Biochemist: The target is a bacterial DUF6916 domain-containing protein: MLEKVEKAMFEPHLGELFQLGSDDAALLQVKLVEVNSLGSKPQENELREPFSLVFKDEQEESLPQGIYALNHEKLGQLDIFLVPIGPAREDGFLYEAVFA

The starting antibody Fv is: VH: EVQLVESGGGLVQPGGSLRLSCAASGYSIEDYPTHWVRQAPGKGLEWVGMILPVSGLIRFNPNFKDRFTISADTSKNTAYLQMNSLRAEDTAVYYCATGTPQTPDFHYWGQGTLVTVSS VL: DIQMTQSPSSLSASVGDRVTITCKSSQSISRDSTGTDLLAWYQQKPGKAPKLLIYWASRLASGVPSRFSGSGSGTDFTLTISSLQPEDFATYYCQQNYHMIYTFGQGTKVEIK

Predicted starting complex, target first:
């Protein structure tokens, strides 16, 4: 279930490639480069520990912020809101998805 | 063209409530974060919080999360800031703002709406 | 919570001067030492909404004159106006958005000398 997305699902896949698509774009490969905790573990009435994922592409221009279909062989597909957070030092761009 | 228009400001007594509106045009608020930012007279900018309707993500400045709520009605292309238990220090101009496809930083701002909480 | 502290709080300058404003975060806002920081600069004139000048610490926003530049990383950031113009007398704010939590600096007022 998409509403049960948790940080632990992604930790084993740090450094792995995912496929990213949208209504308007061909599939694009991105690498999961960070899995971050954004706060305390959830209290009794909270859904989950807040976390973020950072992905890196190899493109010369950033993707616009928006909803993308993220695909992985082991995790399946989920829709995520990605925000471009800037060019990487060498090449490509970095993107963050925040789950709270 | 992208436009944001705040409304609903006015004079309210301490302990009262007020709902501000941010009517957007030129884009769908479902697909982009809408932010609330306030500025007390003669003071600096203070981020209040944001909503991203497509995912249901809401983020708050911790100073406000107990008294303020943020919501949206995508059928009206309008975001809302509900303010409760108002205090004199909540007197400010309240702006709504949003980014562009290229950056989440606030490129588009409304004109602001003044909230005065008189003691 | 990340706090942003600007220096100076105000300054007086003449047209043509080089102006430097600093912004310091209470903790690093960089993803790594080589990555881009989510640091923006805004200009605000009395009675107006703020205007975005710089994003990603150093990228000039559309329509902003090239005399504005941003630099820095991690915790220390700088806005520079290379040759101050009459329209540049305003208050300037830095802003971070680390993990979609936004914090403004307290502002720096640039006044005519």
């Amino acid at each position: 279930m998409l509403e049960k997305v948790e940080k632990a699902m992604f930790e084993p896949h740090l450094g792995e490639l995912f496929q990213l698509g949208s209504d308007d774009a061909a599939l694009l490969q991105v690498k999961l480069v960070e899995v971050n905790s954004l706060g305390s573990k959830p209290q009794e009435n909270e859904l989950r520990e807040p976390f973020s994922l950072v992905f890196k592409d190899e493109q010369e221009e950033s993707l616009p912020q928006g909803i993308y279909a993220l695909n992985h062989e082991k995790l399946g597909q989920l829709d995520i809101f990605l925000v471009p957070i800037g060019p990487a030092r060498e090449d490509g761009f970095l993107y963050e998805a925040v789950f709270a | 063209e992208v436009q944001l228009v705040e409304s609903g400001g006015g004079l309210v007594q301490p302990g009262g409530s007020l709902r501000l509106s941010c009517a957007a045009s030129g884009y769908s608020i479902e697909d982009y974060p809408t932010h609330w930012v306030r500025q007390a007279p003669g003071k600096g900018l203070e981020w209040v919080g944001m909503i991203l309707p497509v995912s249901g993500l809401i983020r708050f400045n911790p100073n406000f999360k107990d008294r303020f709520t943020i919501s949206a009605d995508t059928s009206k292309n309008t975001a809302y800031l509900q303010m409760n238990s108002l205090r004199a220090e909540d007197t400010a101009v309240y702006y709504c703002a949003t980014g562009t496809p290229q950056t989440p930083d606030f490129h588009y701002w409304g004109q602001g709406t003044l909230v005065t909480v008189s003691s | 919570d990340i706090q942003m502290t600007q220096s100076p709080s105000s300054l007086s300058a003449s047209v043509g001067d080089r102006v430097t404003i600093t912004c310091k975060s209470s903790q690093s806002i960089s993803r790594d030492s080589t990555g881009t920081d989510l640091l923006a600069w805004y200009q605000q004139k009395p009675g107006k909404a703020p205007k975005l000048l710089i994003y990603w610490a150093s990228r000039l926003a559309s329509g902003v004159p090239s005399r504005f530049s941003g630099s820095g990383s991690g915790t220390d950031f700088t806005l520079t106006i290379s040759s101050l113009q009459p329209e540049d007398f305003a208050t300037y704010y830095c802003q971070q958005n680390y993990h979609m939590i936004y914090t403004f600096g307290q502002g720096t007022k640039v006044e005519i000398k």

Structural biologist: All structures and binding outcomes here are computed predictions, not measurements.

Biochemist: Round one is H:P101Y/L:M100Y, numbering each chain sequentially, with H: for heavy, L: for light and no prefix for the target. Is it worth synthesizing for tighter binding?

Structural biologist: No, it is predicted to bind worse. In CDR-H3, H:Pro101 rests against Pro64 and shares a backbone hydrogen bond with Gln65; tyrosine trades these for Pro84. In CDR-L3, L:Tyr100 keeps Val98 and adds Leu38 and a hydrogen bond to Glu96. The pose shifts, rearranging the packing around Phe81, and either mutation could be responsible.

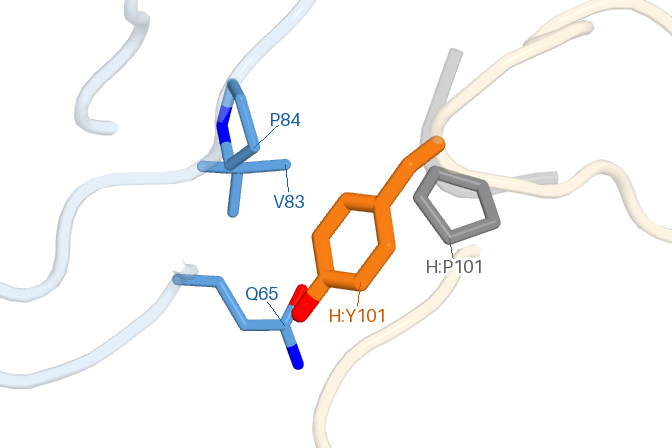
H:P101Y near Gln65, Val83 and Pro84, with the old binder overlaid on the new pose, the old side chain gray, the new orange and target residues blue. Each close-up shows one of several predicted models, with close polar atoms joined by dashes; the text goes by what most predictions agree on, which may be fewer bonds.

Biochemist: Is the binder improved by H:R59N/L:R31K?

Structural biologist: It appears not; predicted binding worsens. In CDR-L1, L:Lys31 preserves arginine's salt bridge to Glu96 and adds Val54, while L:Thr36 leaves Pro87. In CDR-H2, the shorter H:Asn59 loses faint contacts with Leu38 and Val98. These small changes don't clearly explain the decline.

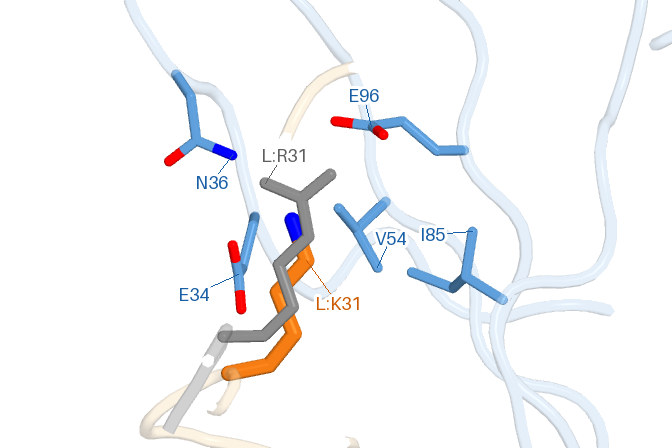
L:R31K beside Glu34, Val54, Ile85 and Glu96.

Biochemist: What verdict would you give H:Y32R?

Structural biologist: Neutral; computed binding is about flat, so the starting design remains the running best. H:Tyr32 in CDR-H1 lies against Gln65, which arginine only grazes. That suggests the ring's contact contributes little.

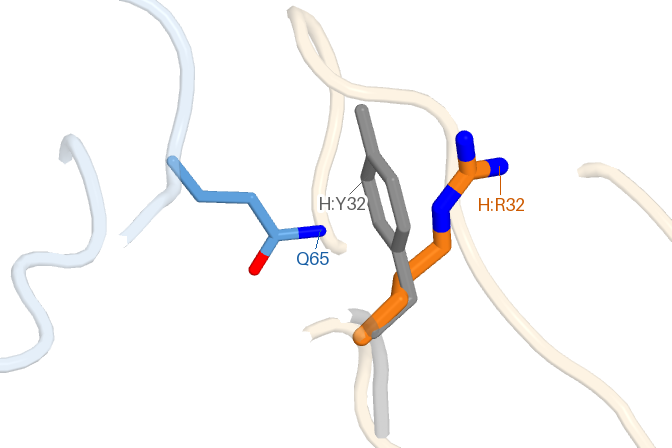
H:Y32R beside Gln65.

Biochemist: Should L:G35E be considered a gain-of-binding variant?

Structural biologist: Yes, it gains predicted binding and becomes the running best. L:Gly35 in CDR-L1 only brushes Arg89, whereas glutamate settles against Pro87 and forms a backbone hydrogen bond with it. Nearby, L:Ser33 pairs its backbone with that of Arg89, and L:Thr34 reaches Ile85. No new salt bridge appears, so the benefit may come from a better-seated loop.

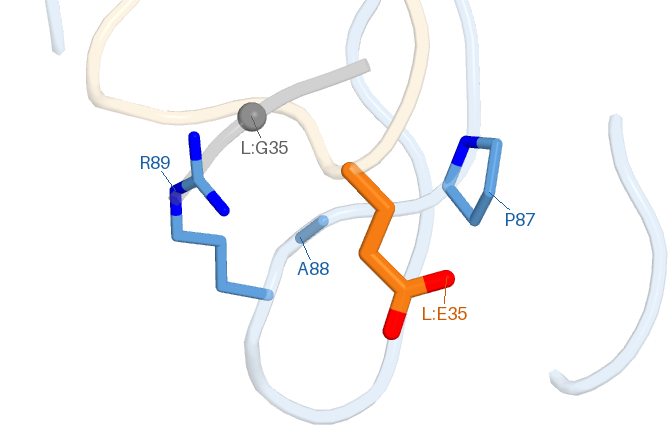
L:G35E beside Pro87, Ala88 and Arg89.

Biochemist: Does H:P104A/L:L38F strengthen the hold on the target?

Structural biologist: No, modelled binding gets much weaker. H:Pro104 in CDR-H3 sits against Val83, which alanine scarcely reaches, while L:Phe38 in CDR-L1 meets Ile85 as leucine does. Backbone hydrogen bonds to Gln65, Pro87 and Arg89 disappear elsewhere. Losing proline's rigidity or adding aromatic bulk could be unsettling the loops.

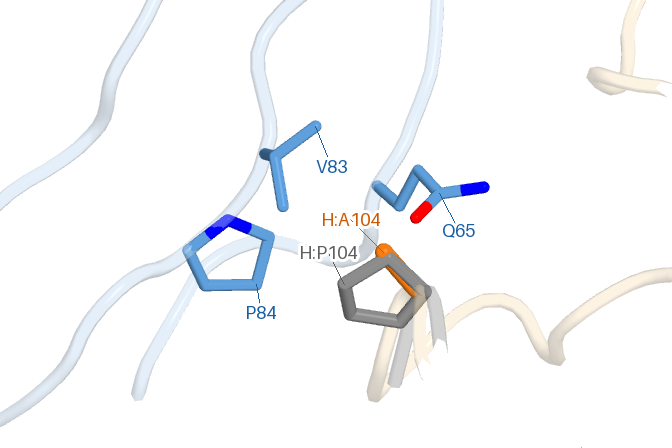
H:P104A near Gln65, Val83 and Pro84.

Biochemist: Is H:P101G worth making if I want tighter binding?

Structural biologist: Probably not; predicted binding looks unchanged. Glycine loses proline's backbone hydrogen bond to Gln65, and the one from H:Thr100 goes too, but H:Gly99, H:Gln102 and H:Thr103 form replacements. The more flexible loop seems to find another way to hold Gln65.

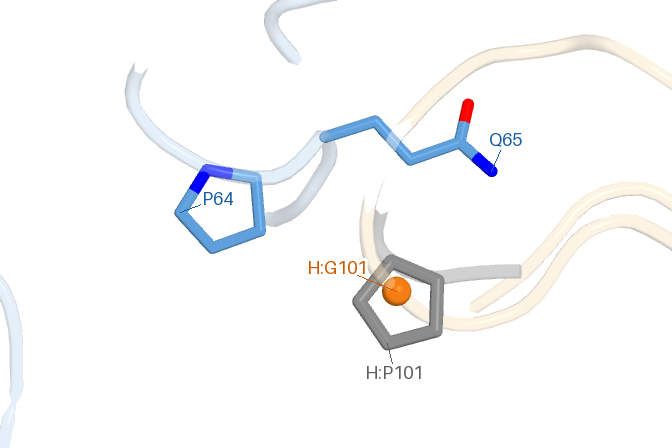
H:P101G beside Pro64 and Gln65.

Biochemist: Does L:S33Y/L:T34L improve the binder?

Structural biologist: It appears so; predicted binding rises, and both mutations join the running best. L:Tyr33 exchanges serine's hydrogen bond to Glu34 for packing against Val33 and Leu94. L:Leu34 keeps threonine's contacts with Ile85 and Leu94 and adds Gly86. Both retain backbone bonds to Arg89, although L:Asp32 loses its own and approaches the like-charged Glu34. Larger side chains plausibly cover this hydrophobic patch better, but neither earns the credit alone.

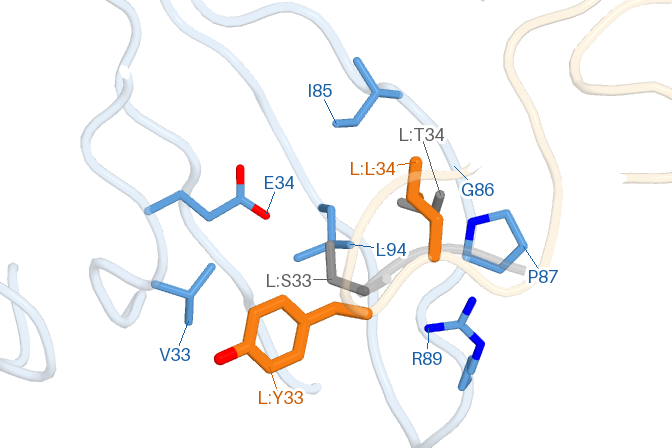
L:S33Y/L:T34L among Val33, Glu34, Ile85, Arg89 and Leu94.

Biochemist: What is your verdict on H:P101R/L:R31P?

Structural biologist: Unfavourable; computed binding goes down. H:Arg101 preserves the backbone bond to Gln65. L:Pro31 touches Ile85 but gives up arginine's salt bridges to Glu34 and Glu96, and L:Leu34 loses its bond to Arg89. Removing a positive charge from this acidic patch may contribute, though the round doesn't isolate it.

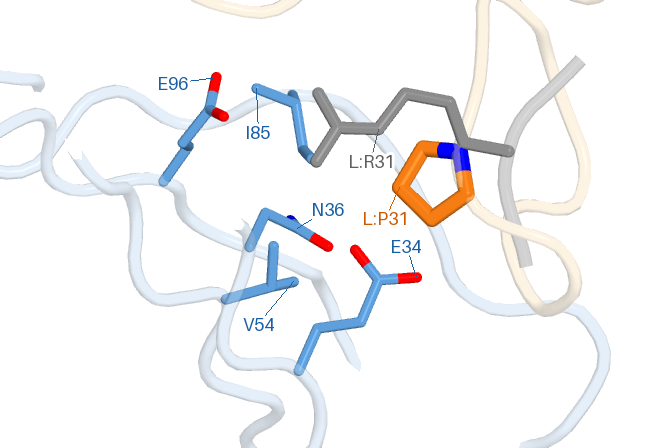
L:R31P near Glu34, Ile85 and Glu96.

Biochemist: Would you call H:L57F a gain-of-binding variant?

Structural biologist: No, the predicted loss is large. H:Leu57 in CDR-H2 rests on Val98 and Ala100 at the target's C-terminus. Phenylalanine keeps both and adds Phe99, while H:Arg59 bonds to the backbone of target Leu38 and L:Glu35 slips off Arg89. The contacts don't account for such a drop.

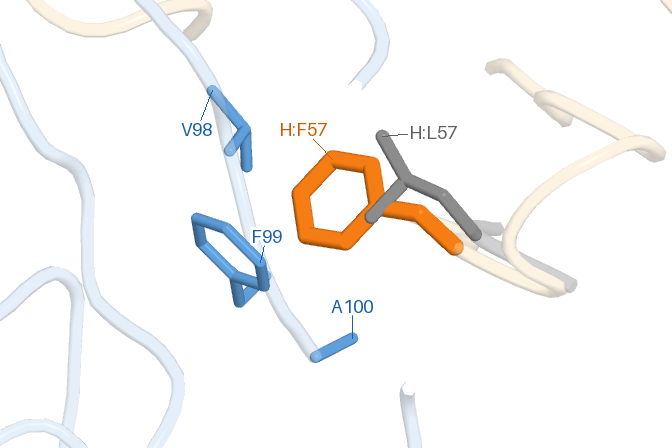
H:L57F beside Val98, Phe99 and Ala100.

Biochemist: Does H:P101N/L:E35P tighten the binder's grip?

Structural biologist: No, binding is expected to be far weaker. H:Asn101 keeps the Gln65 bond and touches Pro64. L:Pro35 lies against Pro87 and Ala88 but loses the backbone bond to Pro87. L:Leu34 also loses its bond to Arg89, though L:Asp32 gains one. Proline has no amide hydrogen and restricts the backbone, which may suit this loop poorly, but the asparagine could share the blame.

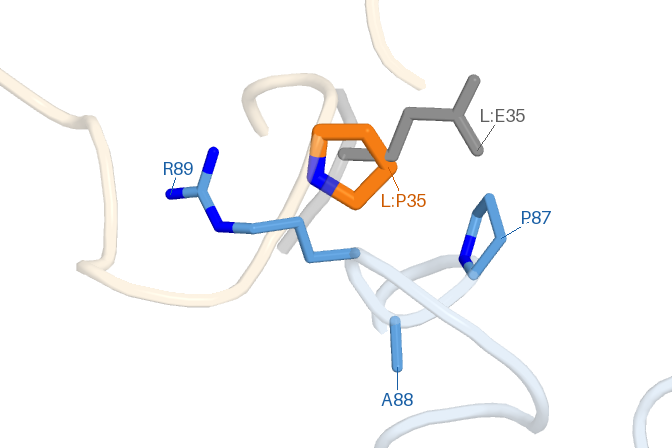
L:E35P beside Pro87, Ala88 and Arg89.

Biochemist: Is L:H99N worth synthesizing for higher affinity?

Structural biologist: No, it is predicted to bind worse. L:His99 in CDR-L3 contacts Asn36, Leu38 and Glu96 and hydrogen-bonds to that glutamate. Asparagine keeps only Leu38, and L:Arg31 loses its salt bridge to Glu34. The smaller amide probably lacks the ring's reach and packing surface.

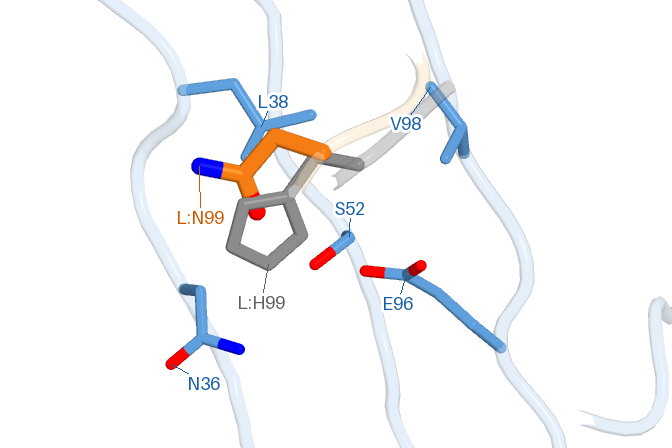
L:H99N among Asn36, Leu38 and Glu96.

Biochemist: Is the binder any better with H:L57V/L:M100L?

Structural biologist: It appears not; modelled binding worsens. The shorter H:Val57 hardly reaches Val98 and Ala100, and L:Leu100 keeps Val98 but loses methionine's contact with Val83. Either loss of hydrophobic packing could matter. Given the phenylalanine result, H:Leu57 may already be a good size.

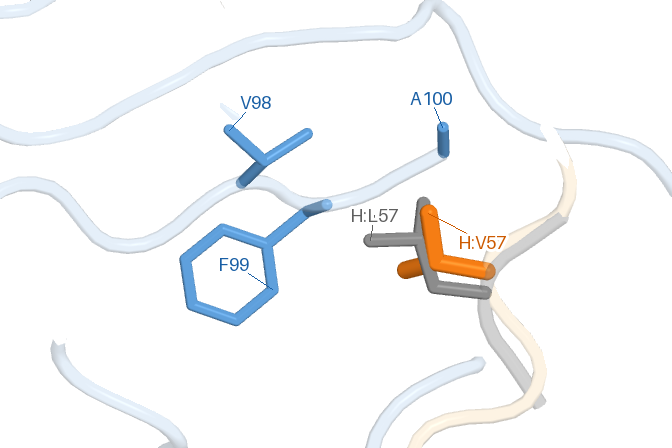
H:L57V beside Val98, Phe99 and Ala100.

Biochemist: How would you judge H:P104F/L:L34P?

Structural biologist: Strongly unfavourable; predicted binding falls sharply. In the running best, H:Pro104 covers Val83, while L:Leu34 meets Ile85, Gly86 and Leu94 and bonds to Arg89. The variant cannot be placed reliably on the target, so I can't say what replaces those contacts.

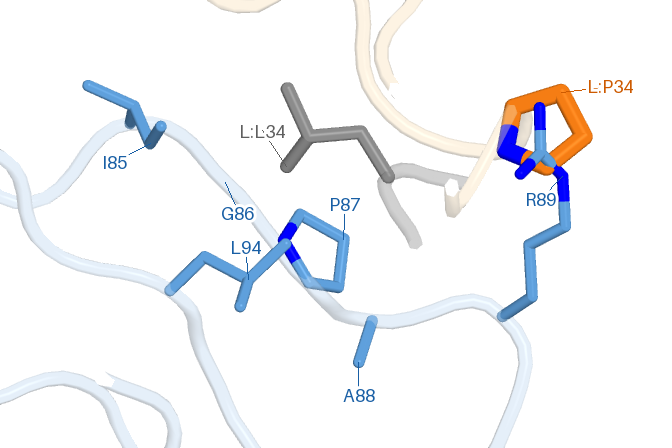
L:L34P near Ile85, Gly86, Arg89 and Leu94, with the variant overlaid on the earlier design's pose.

Biochemist: Does H:R59K/L:T36S count as a gain of binding?

Structural biologist: No, it loses a great deal of predicted binding. H:Arg59 skims Leu38, Val98 and Ala100, and lysine skims only Leu38. L:Ser36, like threonine, just brushes Pro87. The damage may be indirect, since H:Pro33 leaves Phe81, L:Trp56 leaves Pro84 and H:Thr100 loses its bond to Gln65.

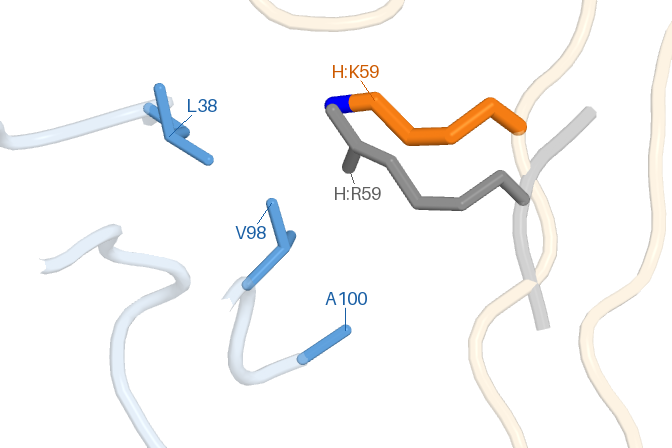
H:R59K near Leu38, Val98 and Ala100.

Biochemist: Does H:V54F/H:T100D strengthen how the binder holds on?

Structural biologist: Yes, computed binding strengthens, making this the running best. H:Val54 in CDR-H2 touches Ile67, whereas phenylalanine spreads across Leu2, Ile67, Asp79, Ile80 and Phe81. H:Asp31 also reaches Ile67. In CDR-H3, H:Asp100 keeps threonine's backbone bond to Gln65. The ring's coverage of a mostly hydrophobic surface is a plausible cause, but the aspartate may contribute.

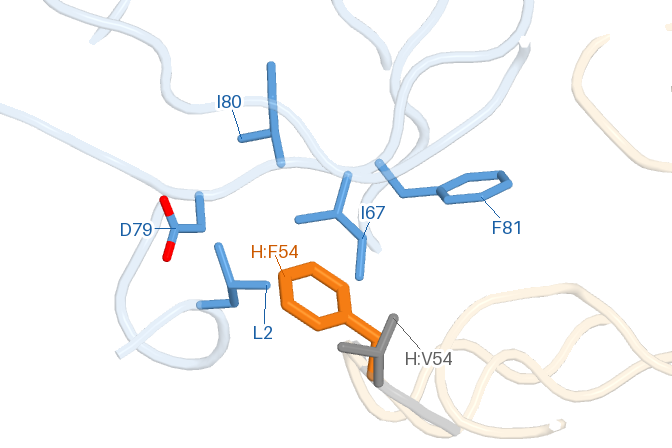
H:V54F among Leu2, Ile67, Asp79, Ile80 and Phe81.

Biochemist: Would H:S55Q/L:S30R be worth making for tighter binding?

Structural biologist: Probably not; predicted binding stays about level. H:Ser55 in CDR-H2 grazes Leu2, while glutamine lies against Leu2 and Phe81 and hydrogen-bonds to the backbones of Phe81 and Val98. However, H:Phe54 loses Phe81, and L:Arg30 puts a positive charge near Arg89, where serine makes no lasting contact. Gains and costs may cancel.

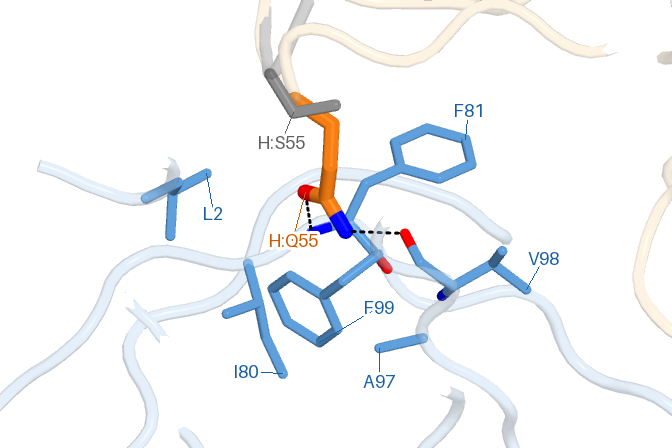
H:S55Q near Leu2, Phe81 and Val98.

Biochemist: Which design comes out best overall?

Structural biologist: The one carrying H:V54F/H:T100D/L:S33Y/L:T34L/L:G35E, which has a confidently modelled interface and is predicted to bind far better than the start: VH: EVQLVESGGGLVQPGGSLRLSCAASGYSIEDYPTHWVRQAPGKGLEWVGMILPFSGLIRFNPNFKDRFTISADTSKNTAYLQMNSLRAEDTAVYYCATGDPQTPDFHYWGQGTLVTVSS VL: DIQMTQSPSSLSASVGDRVTITCKSSQSISRDYLETDLLAWYQQKPGKAPKLLIYWASRLASGVPSRFSGSGSGTDFTLTISSLQPEDFATYYCQQNYHMIYTFGQGTKVEIK

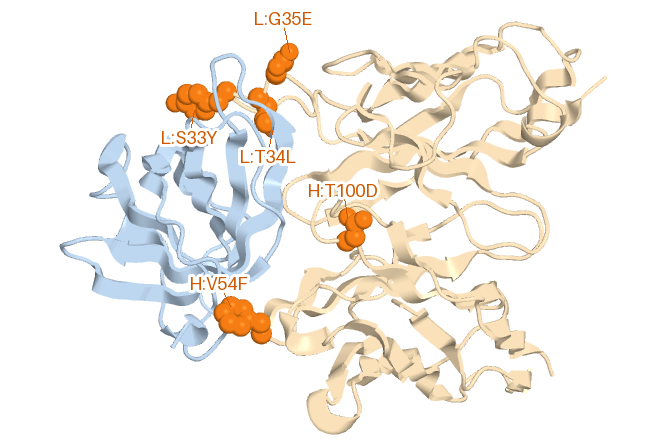
The whole final complex, with the target pale blue, the binder pale orange and side chains that differ from the start as orange spheres.

Biochemist: What does this target want from a binder?

Structural biologist: The predictions favor hydrophobic coverage of its strands. On the heavy chain, that means aromatic H:Phe54 over Ile67 and Phe81, H:Pro33 and H:Leu52 on Phe81, H:Pro104 on Val83 and medium-sized H:Leu57 at Val98. On the light chain, bulky L:Tyr33 and L:Leu34 cover Leu94, L:Leu38 and L:Trp56 cover Ile85, and L:Met100 meets Val98.

They also favor positive L:Arg31 between Glu34 and Glu96, hydrogen-bonding L:His99 at Glu96, and backbone bonds from CDR-H3 to Gln65 and from CDR-L1 to Pro87 and Arg89, helped by L:Glu35.

They disfavor H:L57F and L:H99N. On the evidence of paired mutations only, they also discourage prolines in CDR-L1 and replacing H:Pro104 or H:Arg59. Extra contacts alone don't guarantee better predicted binding.